# Nanobody design against 8-oxo-dGTP diphosphatase

The target was 8-oxo-dGTP diphosphatase from a Gammaproteobacteria bacterium.

Target sequence: MNINEKFLQVVIGIIGNSKGEFLLSTRHTKPIYNDYLEFPGGKVKSSETNEDALIRELREEITISAEEFYAMDSIVYQYDNLDVELHPYRVISYSGKPVANEEEDIIWVSKKCLEEKKILPGSVAVIYDLLS

Starting nanobody, numbered sequentially: QVQLQESGGGLVQAGGSLRLSCAASGTDISTAGNGWYRQAPGKQREWVAGIVGSGIKLYADFVKGRFTISRDNAKNTVFLQMNSLKPEDTAVYYCNRGEKRRKRDDNPWGKGTQVTVSS

Computed backbone of the complex, before any changes:
């Protein structure tokens, strides 16, 4: 039944604020590397639901507990012959304050600045669908 | 009935340029997003660039700096200016509305326009 198991299953959290900005993460804080930006999230483990993975990944990566969220349409994207199925969730509410783990940083990005940032292509496609 | 007609494809040498057009009828592109997608043989269709209703322009990383999306509301047409073309850009290029809403009964994609970049 799980024909889609050959696609890497990934969840991402779309978190906004009252200024209309979106929360994105980086792997480096040094400006000279022009950081990649991506929505927080990660791989879905074989024994959990997408929603469980979302909650776990957001807790692990940015130290928040997602409370209310809903699924957006999934997106299939190919990275160098790796097929990925992205499952975006719009996060409506959470507890805790977003704080990145040691190896990454977080940034609030305005809609205007999205044109100027180096963003992982799958994440840009999600932003395009979100803003459309 | 909404129709999107792609044109402007062709054969070009690496480093060359092409300008693709997406003429829309039955819809107003000034209030909705429009995007460009491409599909090479044996690969899945991938998003290339888009312009949303507000005018914000977004690009996939593999075309950033080389491709420019624009629209002419008076002509109800979206353009994709493709510069510094590479053989990897060879694909059928499609335009589609930025909304995820598609016709339920039919294929939402047009015929596309072939772009072939020779080395």
């Amino acid at each position: 039944m799980n024909i889609n198991e050959k696609f890497l299953q990934v969840v991402i959290g779309i978190i906004g604020n009252s200024k209309g900005e979106f929360l994105l993460s980086t792997r480096h804080t040094k400006p000279i590397y022009n950081d990649y930006l991506e929505f927080p999230g990660g791989k879905v483990k074989s024994s959990e639901t997408n929603e469980d993975a979302l909650i776990r990944e957001l807790r692990e990566e940015i130290t928040i507990s997602a409370e209310e969220f809903y699924a957006m349409d999934s997106i299939v994207y190919q990275y160098d012959n790796l097929d990925v199925e992205l499952h975006p969730y719009r996060v409506i509410s959470y507890s805790g304050k977003p704080v990145a783990n040691e190896e990454e940083d977080i940034i609030w990005v305005s809609k205007k600045c999205l044109e100027e940032k180096k963003i992982l292509p799958g994440s840009v496609a999600v932003i395009y669908d979100l803003l459309s | 009935q909404v129709q999107l007609q792609e044109s402007g494809g062709g054969l070009v040498q690496a480093g060359g340029s092409l300008r693709l057009s997406c003429a829309a009828s039955g819809t107003d592109i000034s209030t909705a997003g429009n995007g460009w997608y491409r599909q090479a043989p044996g690969k899945q269709r991938e998003w290339v660039a888009g312009i949303v209703g507000s005018g914000i322009k977004l690009y996939a990383d593999f075309v950033k700096g080389r491709f420019t999306i624009s629209r002419d509301n008076a002509k109800n047409t979206v353009f994709l200016q493709m510069n510094s073309l590479k053989p990897e850009d060879t694909a059928v290029y499609y335009c589609n509305r930025g909304e995820k809403r598609r016709k339920r009964d039919d294929n939402p994609w047009g015929k596309g326009t072939q772009v072939t970049v020779s080395s």

All structures and effects on binding described here were computed, not measured.

## CDR1 and CDR3 around Y128 and D73

The first variant was G33R+G35S, in the binder's CDR1. G33 had grazed the target's helical residue Y128, and the backbone of G35 had hydrogen-bonded to it. The pair was predicted to impair binding. No reliable pose emerged, perhaps because added side chains crowded the tyrosine, and the starting design remained the baseline.

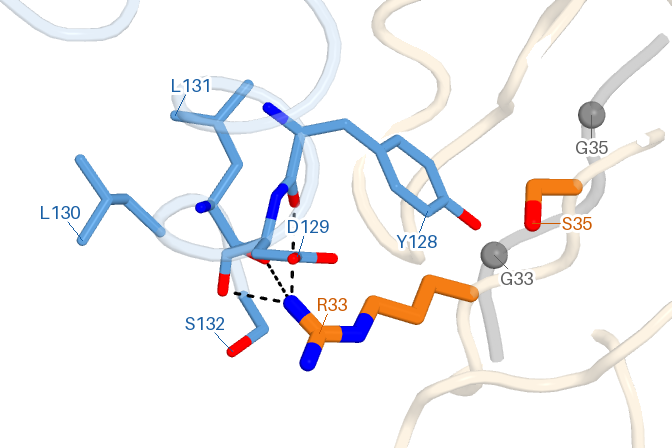
G33R+G35S near target Y128, with old side chains in gray, new ones in orange and target residues in blue. In every panel, a dashed line is a polar contact in that particular model; the text follows the consensus of the predictions, so the two can differ.

G98Y+K100N altered CDR3, where the backbone of G98 had bonded to target Y128 and K100 had lain at the edge of target D73. This variant was expected to be a much weaker binder. Its placement on the target was uncertain. A bulky ring may not have fitted at position 98, although losing a positive charge near D73 could also have mattered.

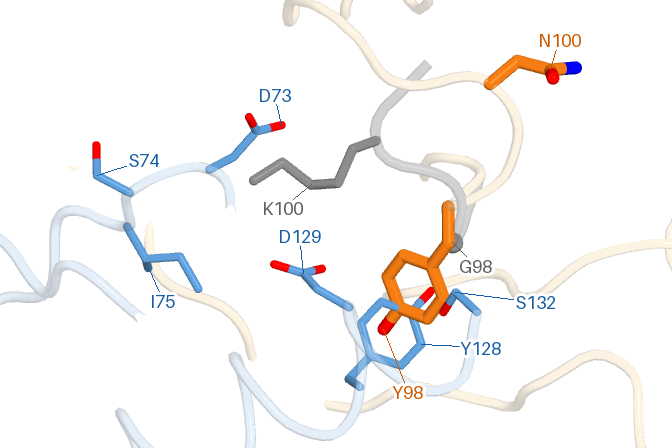
G98Y+K100N laid onto the baseline pose, with target D73, Y128 and D129.

## CDR2 and its neighbors along the target helices

L58A shortened a CDR2 leucine that had rested against target I127 and Y128. The predicted effect was strongly negative, and the model no longer settled on a binding mode. As the only change, it showed that this side chain mattered, probably because alanine was too short to cover the hydrophobic helix surface.

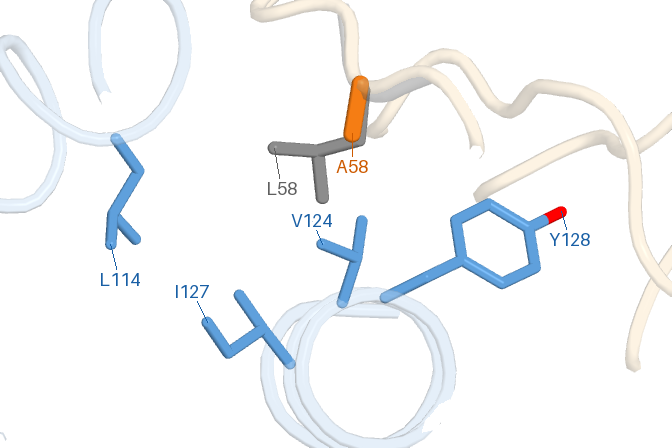
L58A laid onto the baseline pose, beside target V124, I127 and Y128.

Y59M+K100Y replaced two peripheral binder residues, which had made only glancing contact with target V124 and D73, respectively. Together they were predicted to diminish binding. No dependable complex was obtained, and such faint original contacts did not explain the loss.

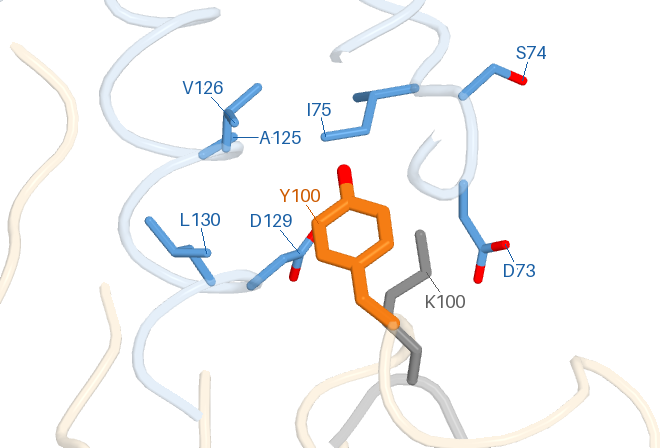
K100Y laid onto the baseline pose, near target D73 and D129.

I56T exchanged a CDR2 isoleucine that had leaned on the target's charged K111 and E115. It was predicted to improve binding and became the baseline. The pose shifted, with T56 both contacting and hydrogen-bonding to E115, and binder S54 also bonded to that glutamate. Threonine kept the branched shape of isoleucine while adding a hydroxyl, which likely suited a carboxylate better than hydrocarbon alone.

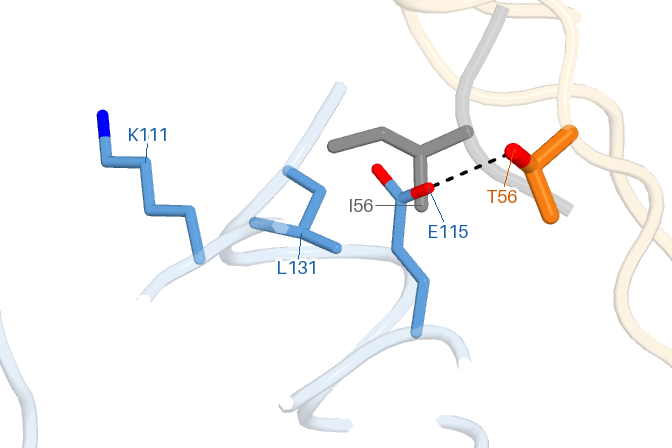
I56T with target K111, E115 and L131.

Next came I29V+V52I. In CDR1, I29 had made no lasting contact with the target, while V52 in CDR2 had sat against Y128 and L131. The variant was expected to be a stronger binder, and both changes were carried forward. I52 kept the valine's partners and also reached E115 and S132, whereas V29 stayed out of contact. Binder E99 gained contact with target M72 and a hydrogen bond to the backbone of D73, despite lying close to that residue's like charge. Fuller packing at position 52 was a plausible cause, though neither change was tested alone.

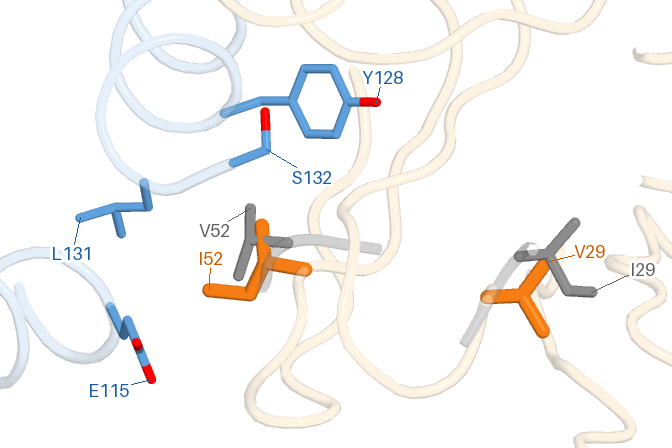
V52I+I29V, with target E115, Y128, L131 and S132.

## The rim around Y128, S132 and E115

In G33N+T56S, the binder gave up a glycine that had skimmed target Y128 and S132 and the threonine bonded to E115. The combination was predicted to be very harmful, and it yielded no trustworthy pose. Serine still offered a hydroxyl, so the cost may have come from the missing methyl group, from crowding by asparagine, or from both.

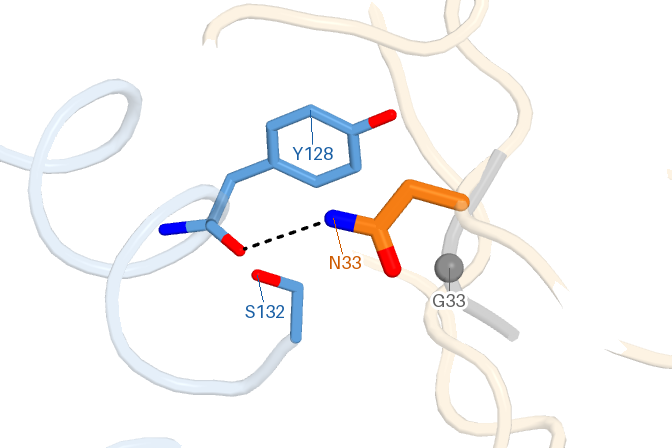
G33N beside target Y128 and S132.

G33P+G50P put prolines into CDR1 and CDR2, at glycines that had both lightly touched target Y128. A large drop in binding was predicted. The nanobody could not be placed with confidence. Proline restricts the backbone and removes its amide hydrogen, so either change could have distorted the surface that cradled the tyrosine.

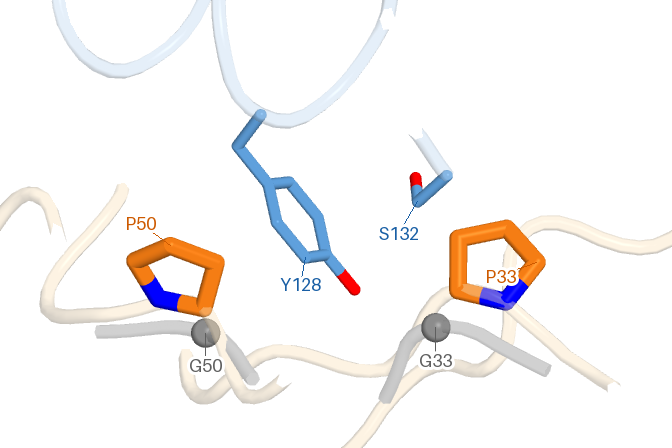
G33P+G50P laid onto the baseline pose, with target Y128 and S132.

R101A trimmed a CDR3 arginine that had only brushed S132, the target's terminal residue. The change was predicted to be harmless but brought no gain, so it was not kept. A101 had no persistent partner, suggesting that the arginine side chain had contributed little.

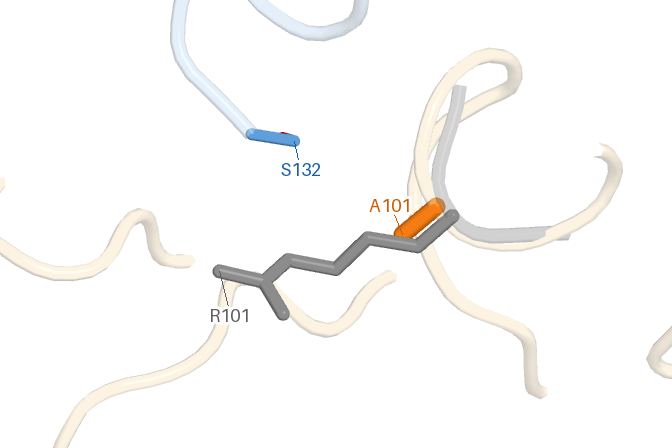
R101A near target S132.

G35P+N96D changed the CDR1 glycine whose backbone had bonded to target Y128, along with a CDR3 asparagine at the fringe of the same ring. The pair was predicted to impair binding severely. With the pose unresolved, the reason could only be inferred: proline cannot donate a backbone hydrogen bond, and aspartate may have placed a charge where little water could reach it.

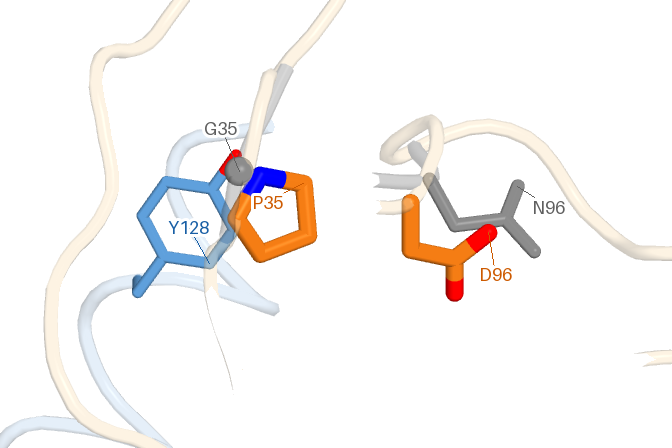
G35P+N96D around target Y128.

## Packing and polarity from E115 to D129

N34K+I52E introduced two charges into the binder. N34 had bonded to target Y128 through its backbone, and I52 had nestled among E115, Y128, L131 and S132. The expected result was a far weaker binder, for which no convincing arrangement was found. A glutamate at 52 would have faced hydrophobic side chains and the like charge of E115, although the lysine may have shared the blame.

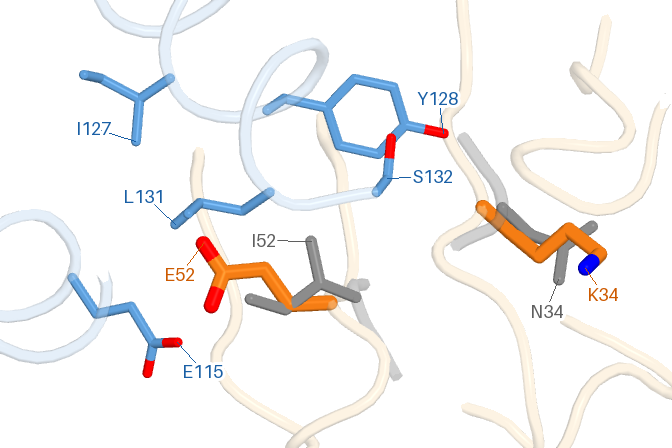
N34K+I52E laid onto the baseline pose, with target E115, Y128 and L131.

S54F+E99L made two polar binder positions hydrophobic. In this baseline, S54 had just reached target E115. E99 had lain against M72, D73 and D129, hydrogen-bonding to the backbone of D73 and, through its own backbone, to D129. The predicted effect was sharply negative, and the binding mode became uncertain. Removing a negative charge near two aspartates might have seemed attractive, but any relief was apparently outweighed, perhaps by lost hydrogen bonding or by a phenyl ring beside E115.

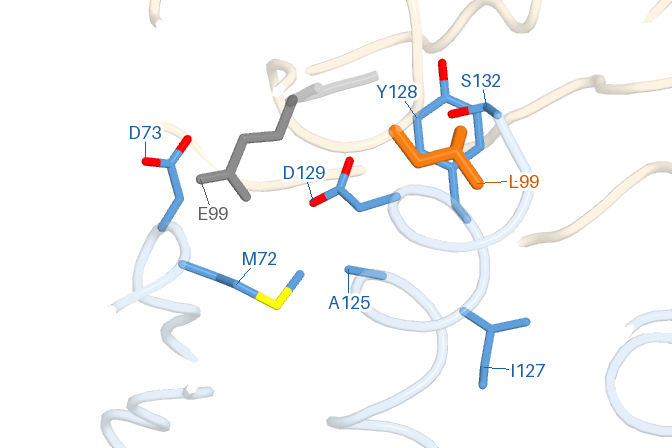
E99L laid onto the baseline pose, with target M72, D73 and D129.

I52Q+T56K replaced both the CDR2 isoleucine on target Y128 and L131 and the threonine bonded to E115. It was predicted to diminish binding greatly. No well-defined complex formed in the model. Lysine could in principle have paired with E115, but it may have been too long for the site, and glutamine probably matched the hydrophobic patch poorly.

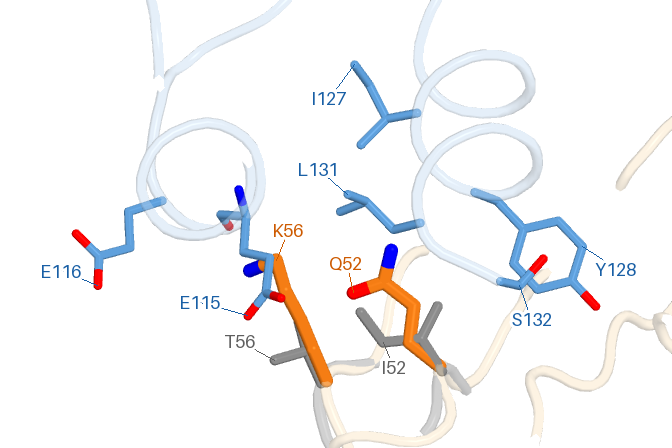
I52Q+T56K laid onto the baseline pose, with target E115, Y128 and L131.

## The helix face and the CDR3 loop

L58F+R101G combined a CDR2 change with one in CDR3. L58 had by then been covering target V124, I127 and Y128, while R101 had only a marginal contact with S132. The pair was predicted to boost binding and was adopted as the baseline.

F58 covered the same residues with a broader ring, and the backbone of G101 hydrogen-bonded to target Y70 and D129. Binder K100 gained a backbone-to-backbone bond with D129, plus a backbone bond and packing with S132. In exchange, binder D61 lost its hold on target Y77, and E99 left M72. Since alanine at 101 had been neutral, any benefit there probably came from glycine's flexibility, but its share could not be separated from that of F58.

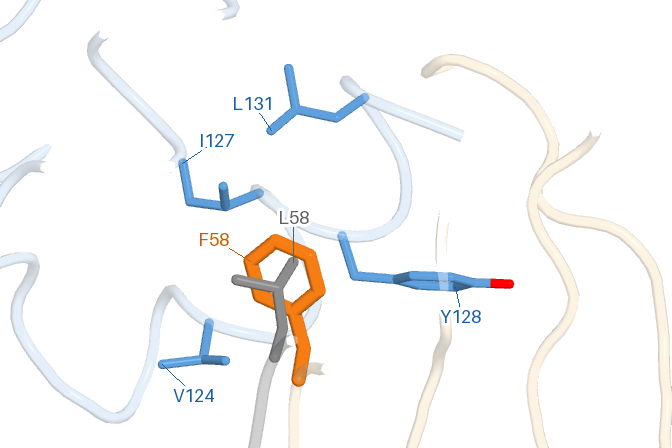
L58F against target V124, I127, Y128 and L131.

G33A+R102L altered two lightly engaged binder residues: G33 had bordered target Y128 and S132, and R102 had bordered Y70 and D129. This variant was expected to be a much weaker binder. A33 pressed against Y128 and S132, F58 reached L131, and L102 only grazed D129. However, I52 lost S132, and the backbone bonds from G98 to Y128 and from E99 to D129 disappeared. The new methyl group may have nudged the target out of register, while the leucine removed a positive charge near D129.

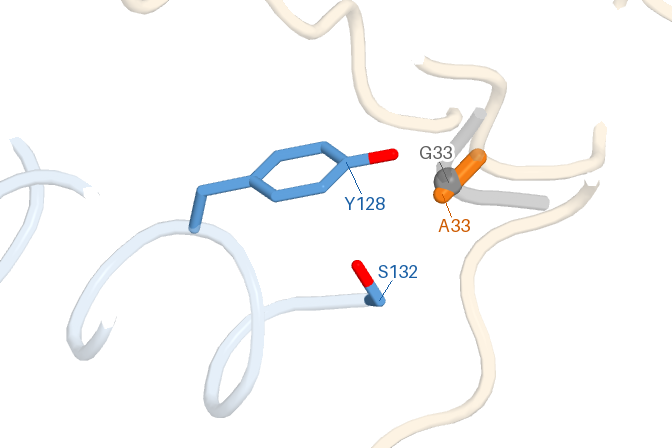
G33A next to target Y128 and S132.

G33A+G98R paired the same CDR1 change with replacement of the CDR3 glycine whose backbone had bonded to target Y128. It was predicted to be harmful. R98 touched S132 and formed a salt bridge with D129, as did binder R104, and A33 and F58 gained the same contacts as before. Yet I52 again lost S132, and the backbones of E99 and K100 let go of D129. The recurring losses pointed toward A33 without proving it responsible, and the new salt bridges apparently did not compensate.

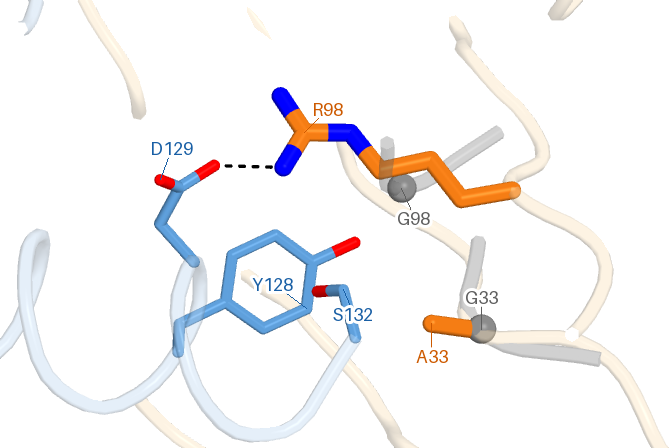
G33A+G98R with the baseline binder laid onto the new pose, near target Y128, D129 and S132.

D106E lengthened a CDR3 aspartate that had no stable contact with the target. The predicted effect was negative. E106 made no lasting contact either, but the backbone bonds from binder E99 to target D129 and from K100 to S132 were lost. The effect was presumably indirect, through the shape of the loop.

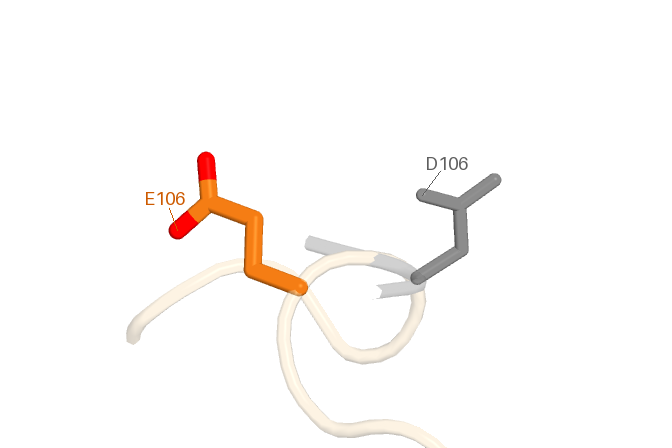
D106E, with no target residue close enough to be drawn.

## The resulting interface

The best design carried I29V+V52I+I56T+L58F+R101G. It was expected to be a far stronger binder than the starting nanobody, and its interface was modelled with confidence.

Final sequence: QVQLQESGGGLVQAGGSLRLSCAASGTDVSTAGNGWYRQAPGKQREWVAGIIGSGTKFYADFVKGRFTISRDNAKNTVFLQMNSLKPEDTAVYYCNRGEKGRKRDDNPWGKGTQVTVSS

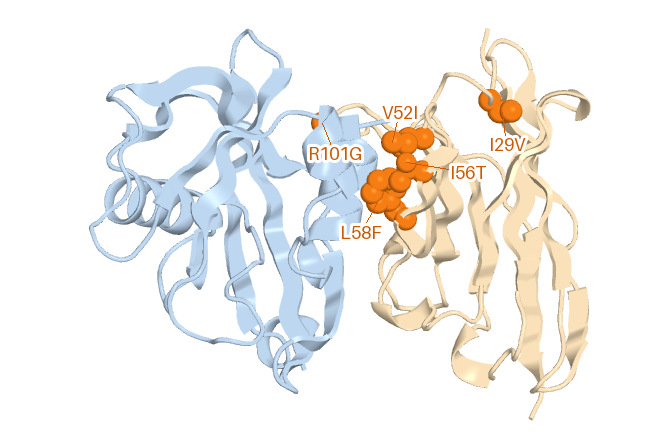
The whole final complex, with the target in pale blue, the binder in pale orange and side chains that differ from the start as orange spheres.

The predictions favored a binder built around target Y128, held by the backbones of N34, G35 and G98. Hydrophobic side chains covered the surrounding helix: framework W47 on V124, A125 and Y128, phenylalanine at 58 on V124, I127 and Y128, and isoleucine at 52 on Y128 and L131. At target E115, small hydroxyl-bearing residues were favored, with T56 and S54 supplying hydrogen bonds.

In CDR3, the predictions favored a loop whose backbone, from E99 through G101, could bond to target D129, S132 and Y70. Binder K103 rested on Y70, and R104 formed a salt bridge with D73. Keeping D106 appeared to help preserve this arrangement.

The clearest changes to avoid were shrinking position 58 to alanine and lengthening D106, each tested alone. Variants that replaced the glycines at 33, 35, 50 or 98, or made position 52 polar, were also all predicted to bind more weakly, though each carried a second change. Overall, the predictions favored leaving room for Y128 and preserving backbone hydrogen bonds over adding bulk or salt bridges at their expense.